# A helical minibinder on an FlhC family regulator

The binder covered a largely hydrophobic patch on an FlhC family transcriptional regulator from Chromatiaceae, formed by helices and short strands and rimmed with arginines. Helix 3 of the 83-residue minibinder lay across this patch, helix 2 followed a cysteine-bearing loop and the target's C-terminal segment, and helix 1 touched one edge. All structures and outcomes here were computed by structure prediction, and none was measured in a laboratory.

Target: MSTLERHHRFALAIRLIGHHTKLSIVHAATAVRLETLRRLYREIHERPPRGGPLANSVGTVAKTRGQQAHASLFARLYLARQGPVLDQAIDYLALTDAYDLYLALLPGGSRPLLPINLAWAVASDLRSGQASFSRCPRCDVQYLLMHTGSLGLRCPICALYVRA

Starting binder: MDLKEIVDEVYEEVIEKVDEKKEAKDDDDDDDDDDDDIDLKVEALKKVLEKLSPAISEEDAPKLKFVVPLRLVYYRRAKKEEE

Each candidate was made from, and compared with, the best design so far, called the baseline. Changes always refer to binder residues.

## The central patch and its borders

Val7Tyr + Leu70Gln was predicted to be highly damaging. In the baseline, Val7 of helix 1 grazed target Leu105, and Leu70 of helix 3 rested on target Ile157. The candidate had no reliable placement on the target. Added bulk at the edge or a polar amide against a hydrophobic side chain could each have been responsible.

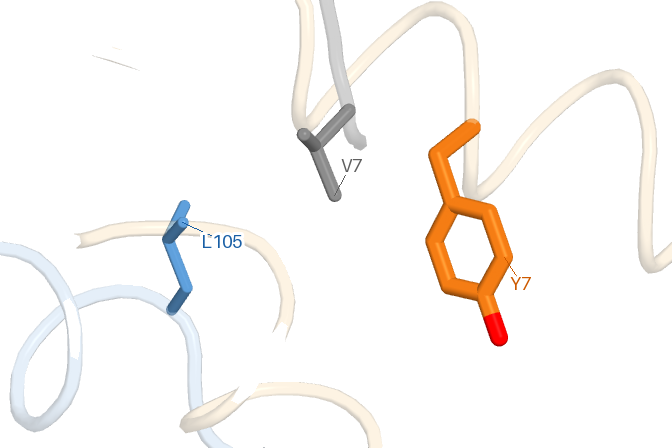
Val7Tyr beside target Leu105, overlaid on the earlier design's pose, with the old side chain gray, the new one orange and target residues blue. Each close-up shows one of several predicted models, with close polar atoms joined by dashes; the discussion ignores those that don't recur across predictions.

With Lys65Asn + Val67Phe + Lys80Glu, predicted affinity fell steeply, and the binding mode became uncertain. Lys65 had formed a salt bridge with target Asp140, Val67 had packed against target Leu73, and Lys80 had sat near the like charge of target Arg163. Any relief of that repulsion may have been outweighed by losing the bridge or crowding the patch.

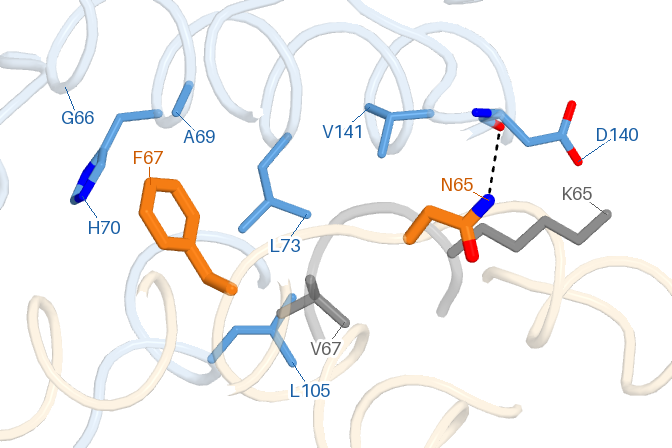
Val67Phe and Lys65Asn with target Leu73, Leu105, Asp140 and Val141.

Lys63Tyr alone was predicted to bind much worse. The tyrosine kept lysine's packing against target Arg76 and Leu77 and also reached target Ala80, so the contacts did not explain the loss. A rigid ring may fit this rim less well than a flexible chain.

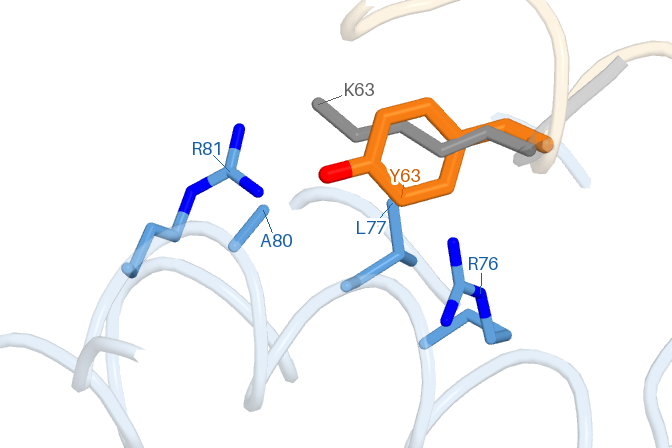
Lys63Tyr among target Arg76, Leu77, Ala80 and Arg81.

For Val42Ile + Pro69Ser, the modelled interface improved, and this became the baseline. On helix 2, the larger Ile42 kept valine's contact with target Cys139 and extended to target Arg138. Ser69 still touched target Ile157 but lacked proline's backbone hydrogen bond to target Tyr161, against which binder Asp37 and Arg76 now packed. Fuller packing or removing a proline from helix 3 may have helped; neither was tested alone.

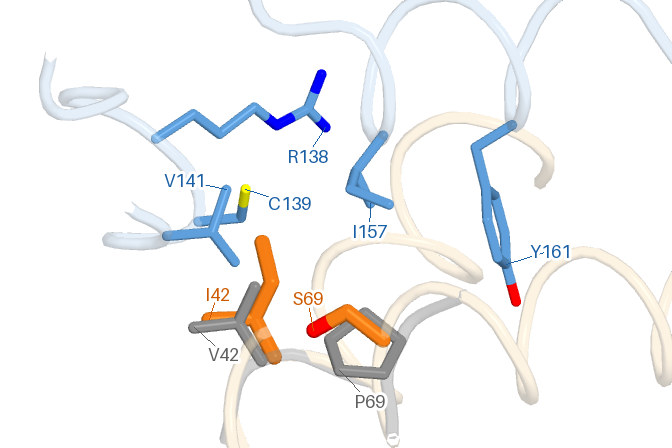
Pro69Ser and Val42Ile with target Arg138, Cys139, Ile157 and Tyr161.

Pro62Glu was predicted to be tolerated, with no clear gain, and was not kept. Proline had only brushed target Arg76, whereas glutamate formed a salt bridge with target Arg135. Exposed ion pairs often repay little more than the cost of shedding water, which may have applied here.

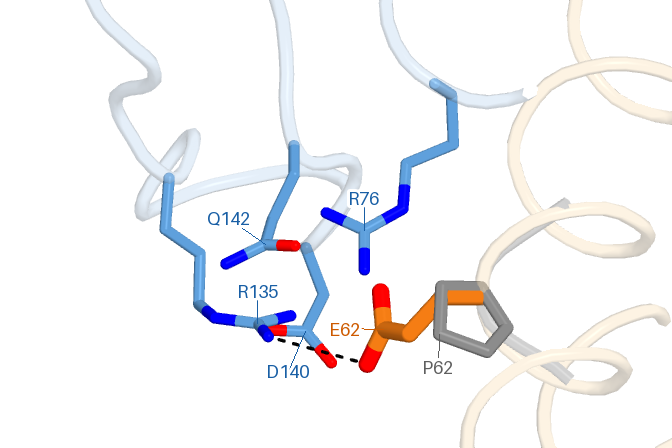
Pro62Glu near target Arg76, Arg135, Asp140 and Gln142.

## Helix 2 and the target's C-terminal segment

Lys4Gly + Asp37Phe + Arg77Met lowered predicted affinity drastically and left no dependable model of the complex. The original residues had packed against target Leu105, Tyr161 and Ala164, respectively. Glycine can weaken a helix, and the other changes removed charges beside the target's tail, but their effects could not be separated.

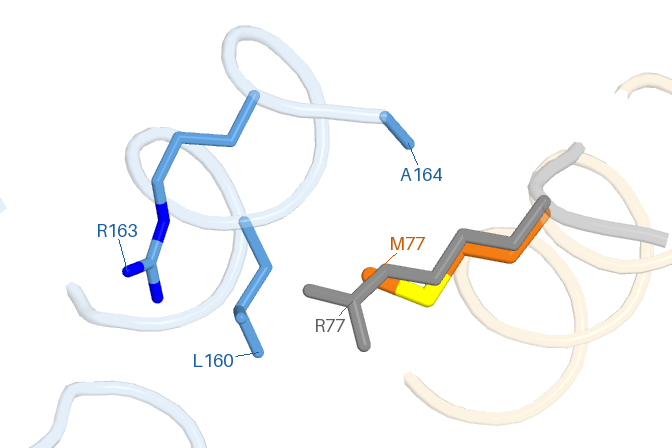
Arg77Met beside target Leu160, Arg163 and Ala164.

Predicted affinity rose with Ile38Gln, which was carried forward. Like isoleucine, glutamine lay against target Arg138 and Tyr161, but its amide also hydrogen-bonded to the arginine. This site apparently suited a side chain that could both pack and accept a hydrogen bond, even though binder Arg76 lost its bond to the backbone of target Tyr161.

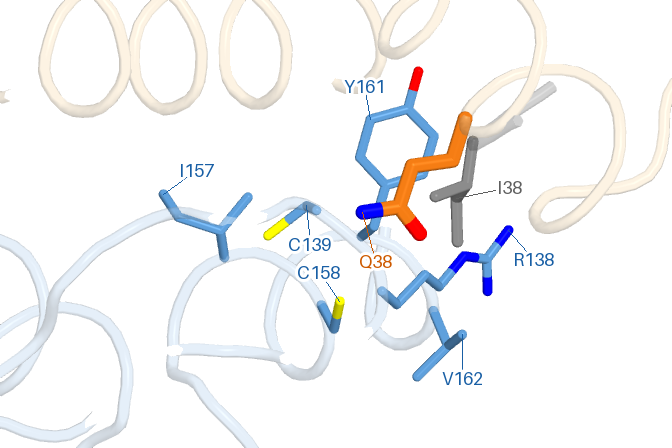
Ile38Gln with target Arg138, Cys139 and Tyr161.

Lys46Arg left predicted affinity essentially unchanged, and the baseline stood. Neither residue made lasting contact with the target from this position on helix 2, and the charge was conserved.

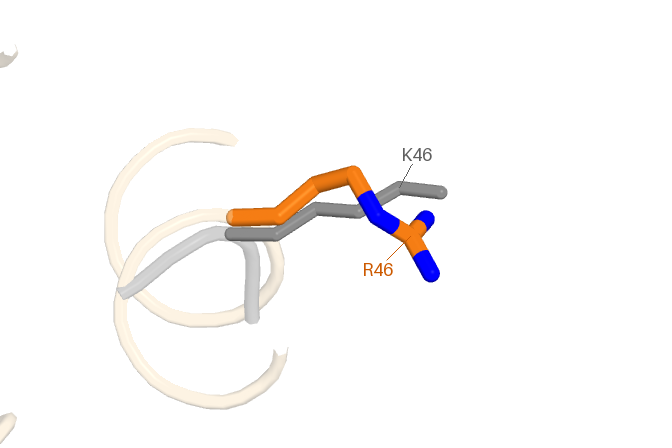
Lys46Arg, with no target residue close enough to be drawn.

Lys41Asp + Pro62Glu was predicted to bind about as well as the baseline and was set aside. Despite the reversed charge, Asp41 reproduced lysine's packing and hydrogen bond with target Tyr161, although binder Asp37 lost its hold on that ring. Glu62 again paired with target Arg135. Position 41 thus seemed not to require a positive charge.

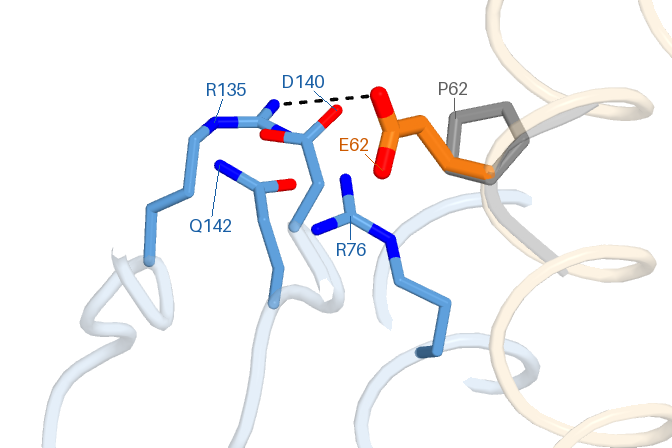
Pro62Glu with target Arg76, Arg135, Asp140 and Gln142.

The modelled interface deteriorated severely with Leu3Tyr + Lys41Asp + Arg71Asn, and the binder's position could no longer be trusted. Leu3 had lightly touched target Leu77, Leu101 and Leu105. Arg71 had hydrogen-bonded to the backbone of target Leu105 and packed on target Pro107. Since Asp41 had just been accommodated, the bulky tyrosine or the short asparagine was the likelier cause.

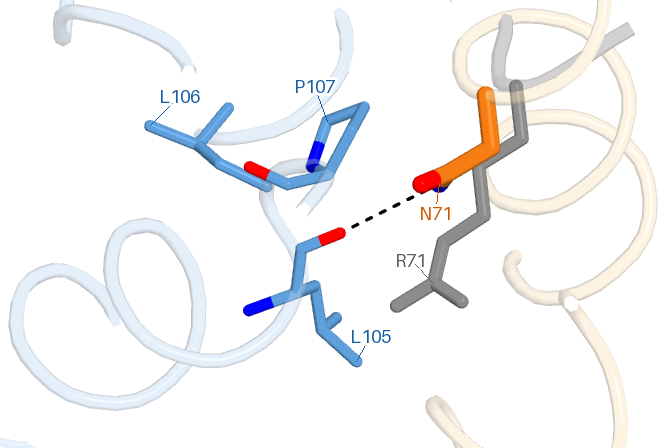
Arg71Asn beside target Leu105, Leu106 and Pro107.

Arg77Glu by itself was predicted to be strongly damaging. Arginine had packed against the target's last residue, Ala164, while glutamate only skimmed target Arg163. Binder Asp37 and Lys41 also lost their hydrogen bonds to target Tyr161. The arginine may therefore have helped hold the whole tail against the binder.

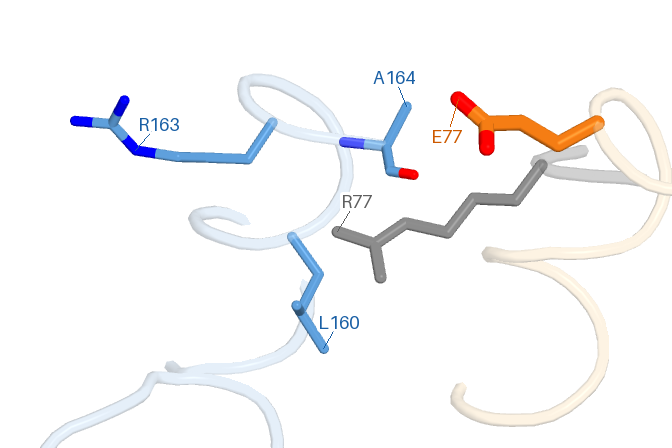
Arg77Glu near target Leu160, Arg163 and Ala164.

## The arginine rim

Predicted affinity decreased with Asp37Tyr + Lys63Glu, so neither change was retained. Glu63 gained a salt bridge to target Arg81 but lost lysine's contact with target Ala80. Tyr37 found no stable partner, giving up aspartate's packing and hydrogen bond with target Tyr161. That loss could have outweighed the new bridge.

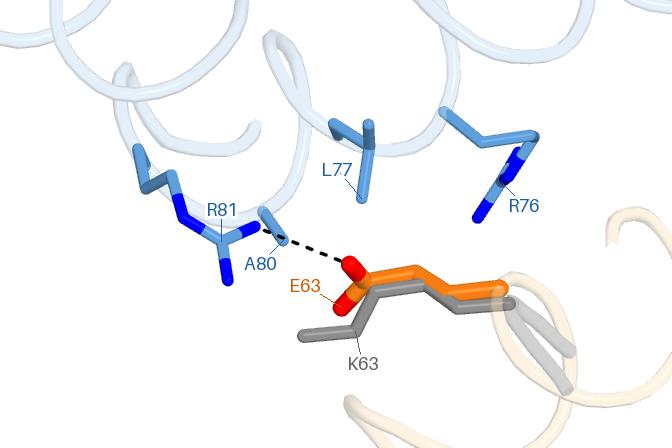
Lys63Glu with target Arg76, Leu77, Ala80 and Arg81.

Glu59Asp + Pro62Glu + Lys63Gln was predicted to bind better and became the baseline. Asp59 still touched target Ala80 and added a salt bridge to target Arg76. Glu62 paired with target Arg135 and packed against target Arg76 and Gln142. Gln63 preserved lysine's packing while hydrogen-bonding to target Arg81.

Together they made the start of helix 3 more negative opposite a positive rim, a plausible source of the gain. Glu62 had been neutral alone, suggesting that one or both of its neighbours were needed.

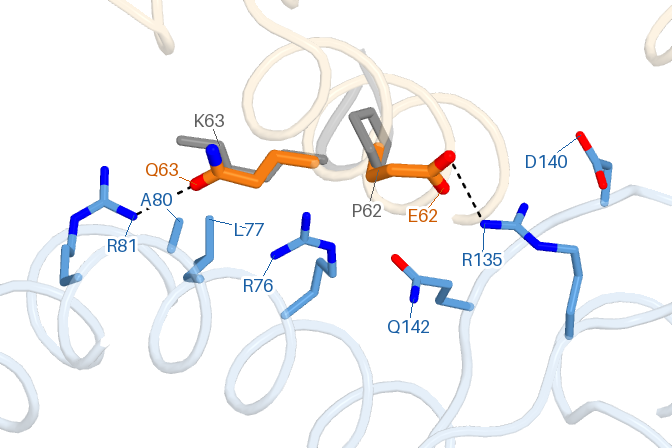
Lys63Gln and Pro62Glu with target Arg76, Arg81, Arg135 and Gln142.

## The loops and edges flanking helix 3

Arg71Asn + Tyr74Phe was predicted to bind worse. Both new residues still packed on target Pro107, but asparagine lacked arginine's hydrogen bond to the backbone of target Leu105, and phenylalanine had no hydroxyl for target His70. Packing alone seemed insufficient here, though either lost bond could have mattered more.

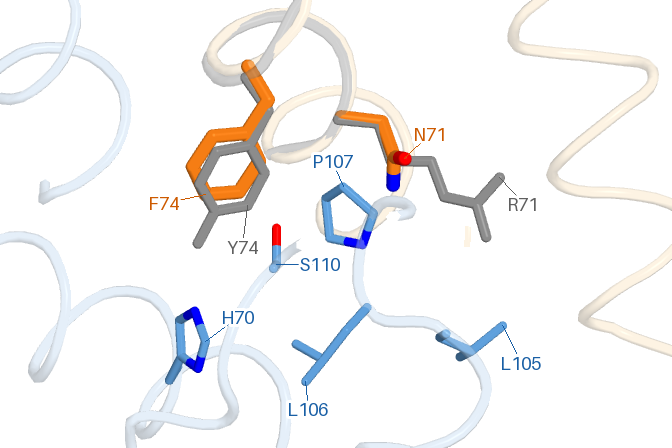
Tyr74Phe and Arg71Asn with target His70, Leu105 and Pro107.

Lys65Arg made no appreciable difference to predicted affinity and was not adopted. Arginine retained the salt bridge to target Asp140 and the packing on target Val141, losing only a hydrogen bond to the aspartate's backbone. Either long, basic side chain appeared to serve.

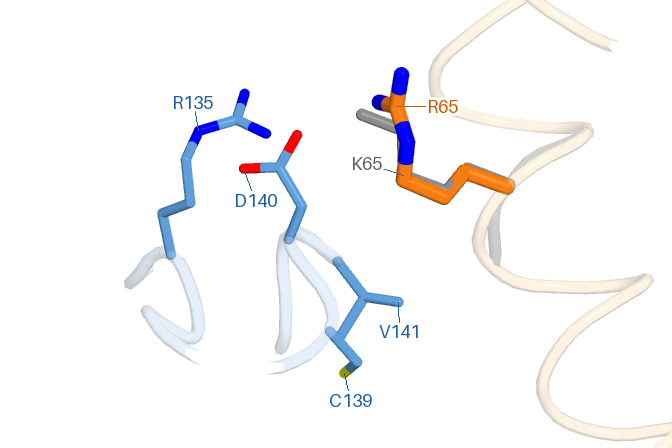
Lys65Arg among target Arg135, Cys139, Asp140 and Val141.

Lys46Arg + Lys65Arg was predicted to be neutral, leaving the baseline in place. Arg65 behaved as before, while Arg46 now reached the target, bridging to Asp140 and hydrogen-bonding to the backbone of Arg138. These extra polar contacts brought no evident benefit.

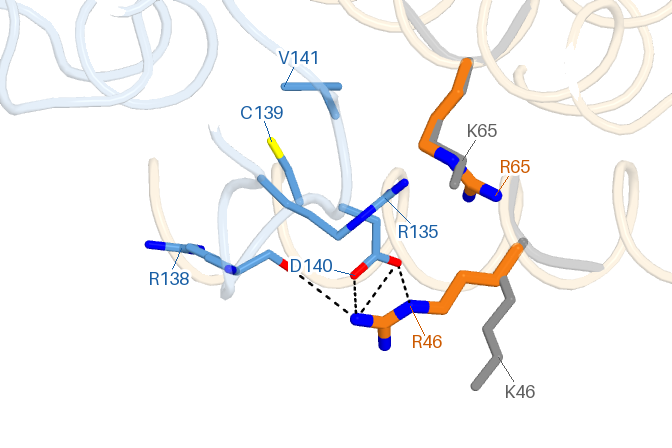
Lys65Arg and Lys46Arg with target Arg135, Arg138 and Asp140.

With Leu3Met, predicted affinity held steady, and leucine was kept. Methionine turned glancing contacts with target Leu101 and Leu105 into firmer packing, suggesting that this edge accepted a flexible hydrophobic chain without rewarding it.

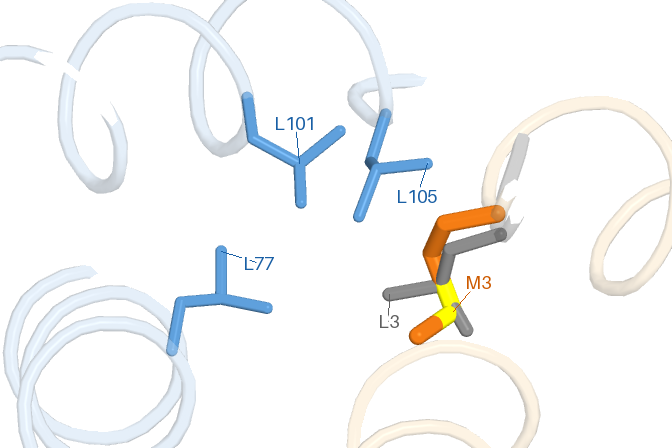
Leu3Met beside target Leu77, Leu101 and Leu105.

Lys65Arg + Arg71Asn + Arg77Glu caused a large fall in predicted affinity. Arg65 kept its bridge to target Asp140, but Asn71 lost the backbone bond to target Leu105, and Glu77 gave up target Ala164 without finding another partner. The earlier single changes pointed to Arg77Glu as sufficient, with Arg71Asn possibly adding to the loss.

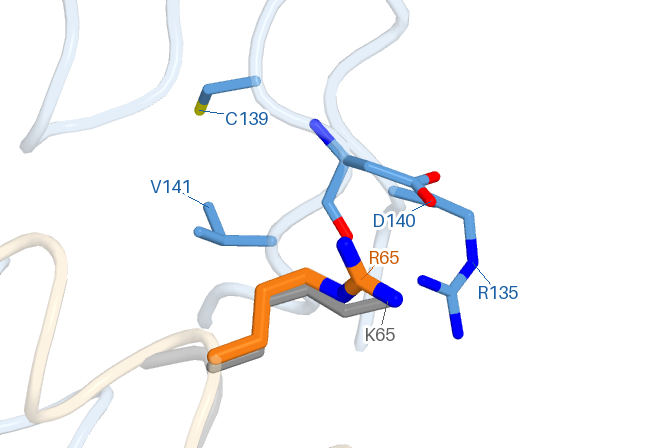
Lys65Arg near target Arg135, Asp140 and Val141.

## The interface as a whole

The best design carried Ile38Gln + Val42Ile + Glu59Asp + Pro62Glu + Lys63Gln + Pro69Ser. Its interface was modelled with confidence, and it was predicted to bind far better than the starting binder.

Best design: MDLKEIVDEVYEEVIEKVDEKKEAKDDDDDDDDDDDDQDLKIEALKKVLEKLSPAISEDDAEQLKFVVSLRLVYYRRAKKEEE

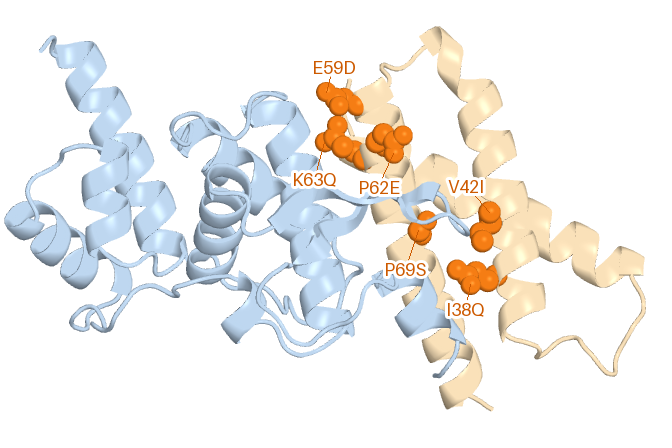
The whole complex, with the target pale blue, the binder pale orange and side chains that differ from the start as orange spheres.

The predictions favored a hydrophobic centre with well-matched polar borders. Binder Phe66, never varied, sat among target Ala69, Leu73, Val141, Tyr143 and Ile157, supported by binder Val67, Leu70 and Val73. Facing the target's arginines, the preferred combination was acidic residues at 59 and 62 with glutamine at 63. Glutamine at 38 suited target Arg138, and isoleucine at 42 was favored together with serine at 69.

The models also favored keeping a basic residue at 65 for target Asp140, hydrogen-bonding side chains at 37 and 41 for target Tyr161, Arg71 and Tyr74 for the region around target Pro107, and Arg77 against the tail. The clearest changes to avoid were tyrosine at 63 and glutamate at 77. Aromatics at 3, 7, 37 and 67 and glutamine at 70 were suspect, but appeared only in combinations. Extra contacts at the margins did not by themselves raise predicted affinity.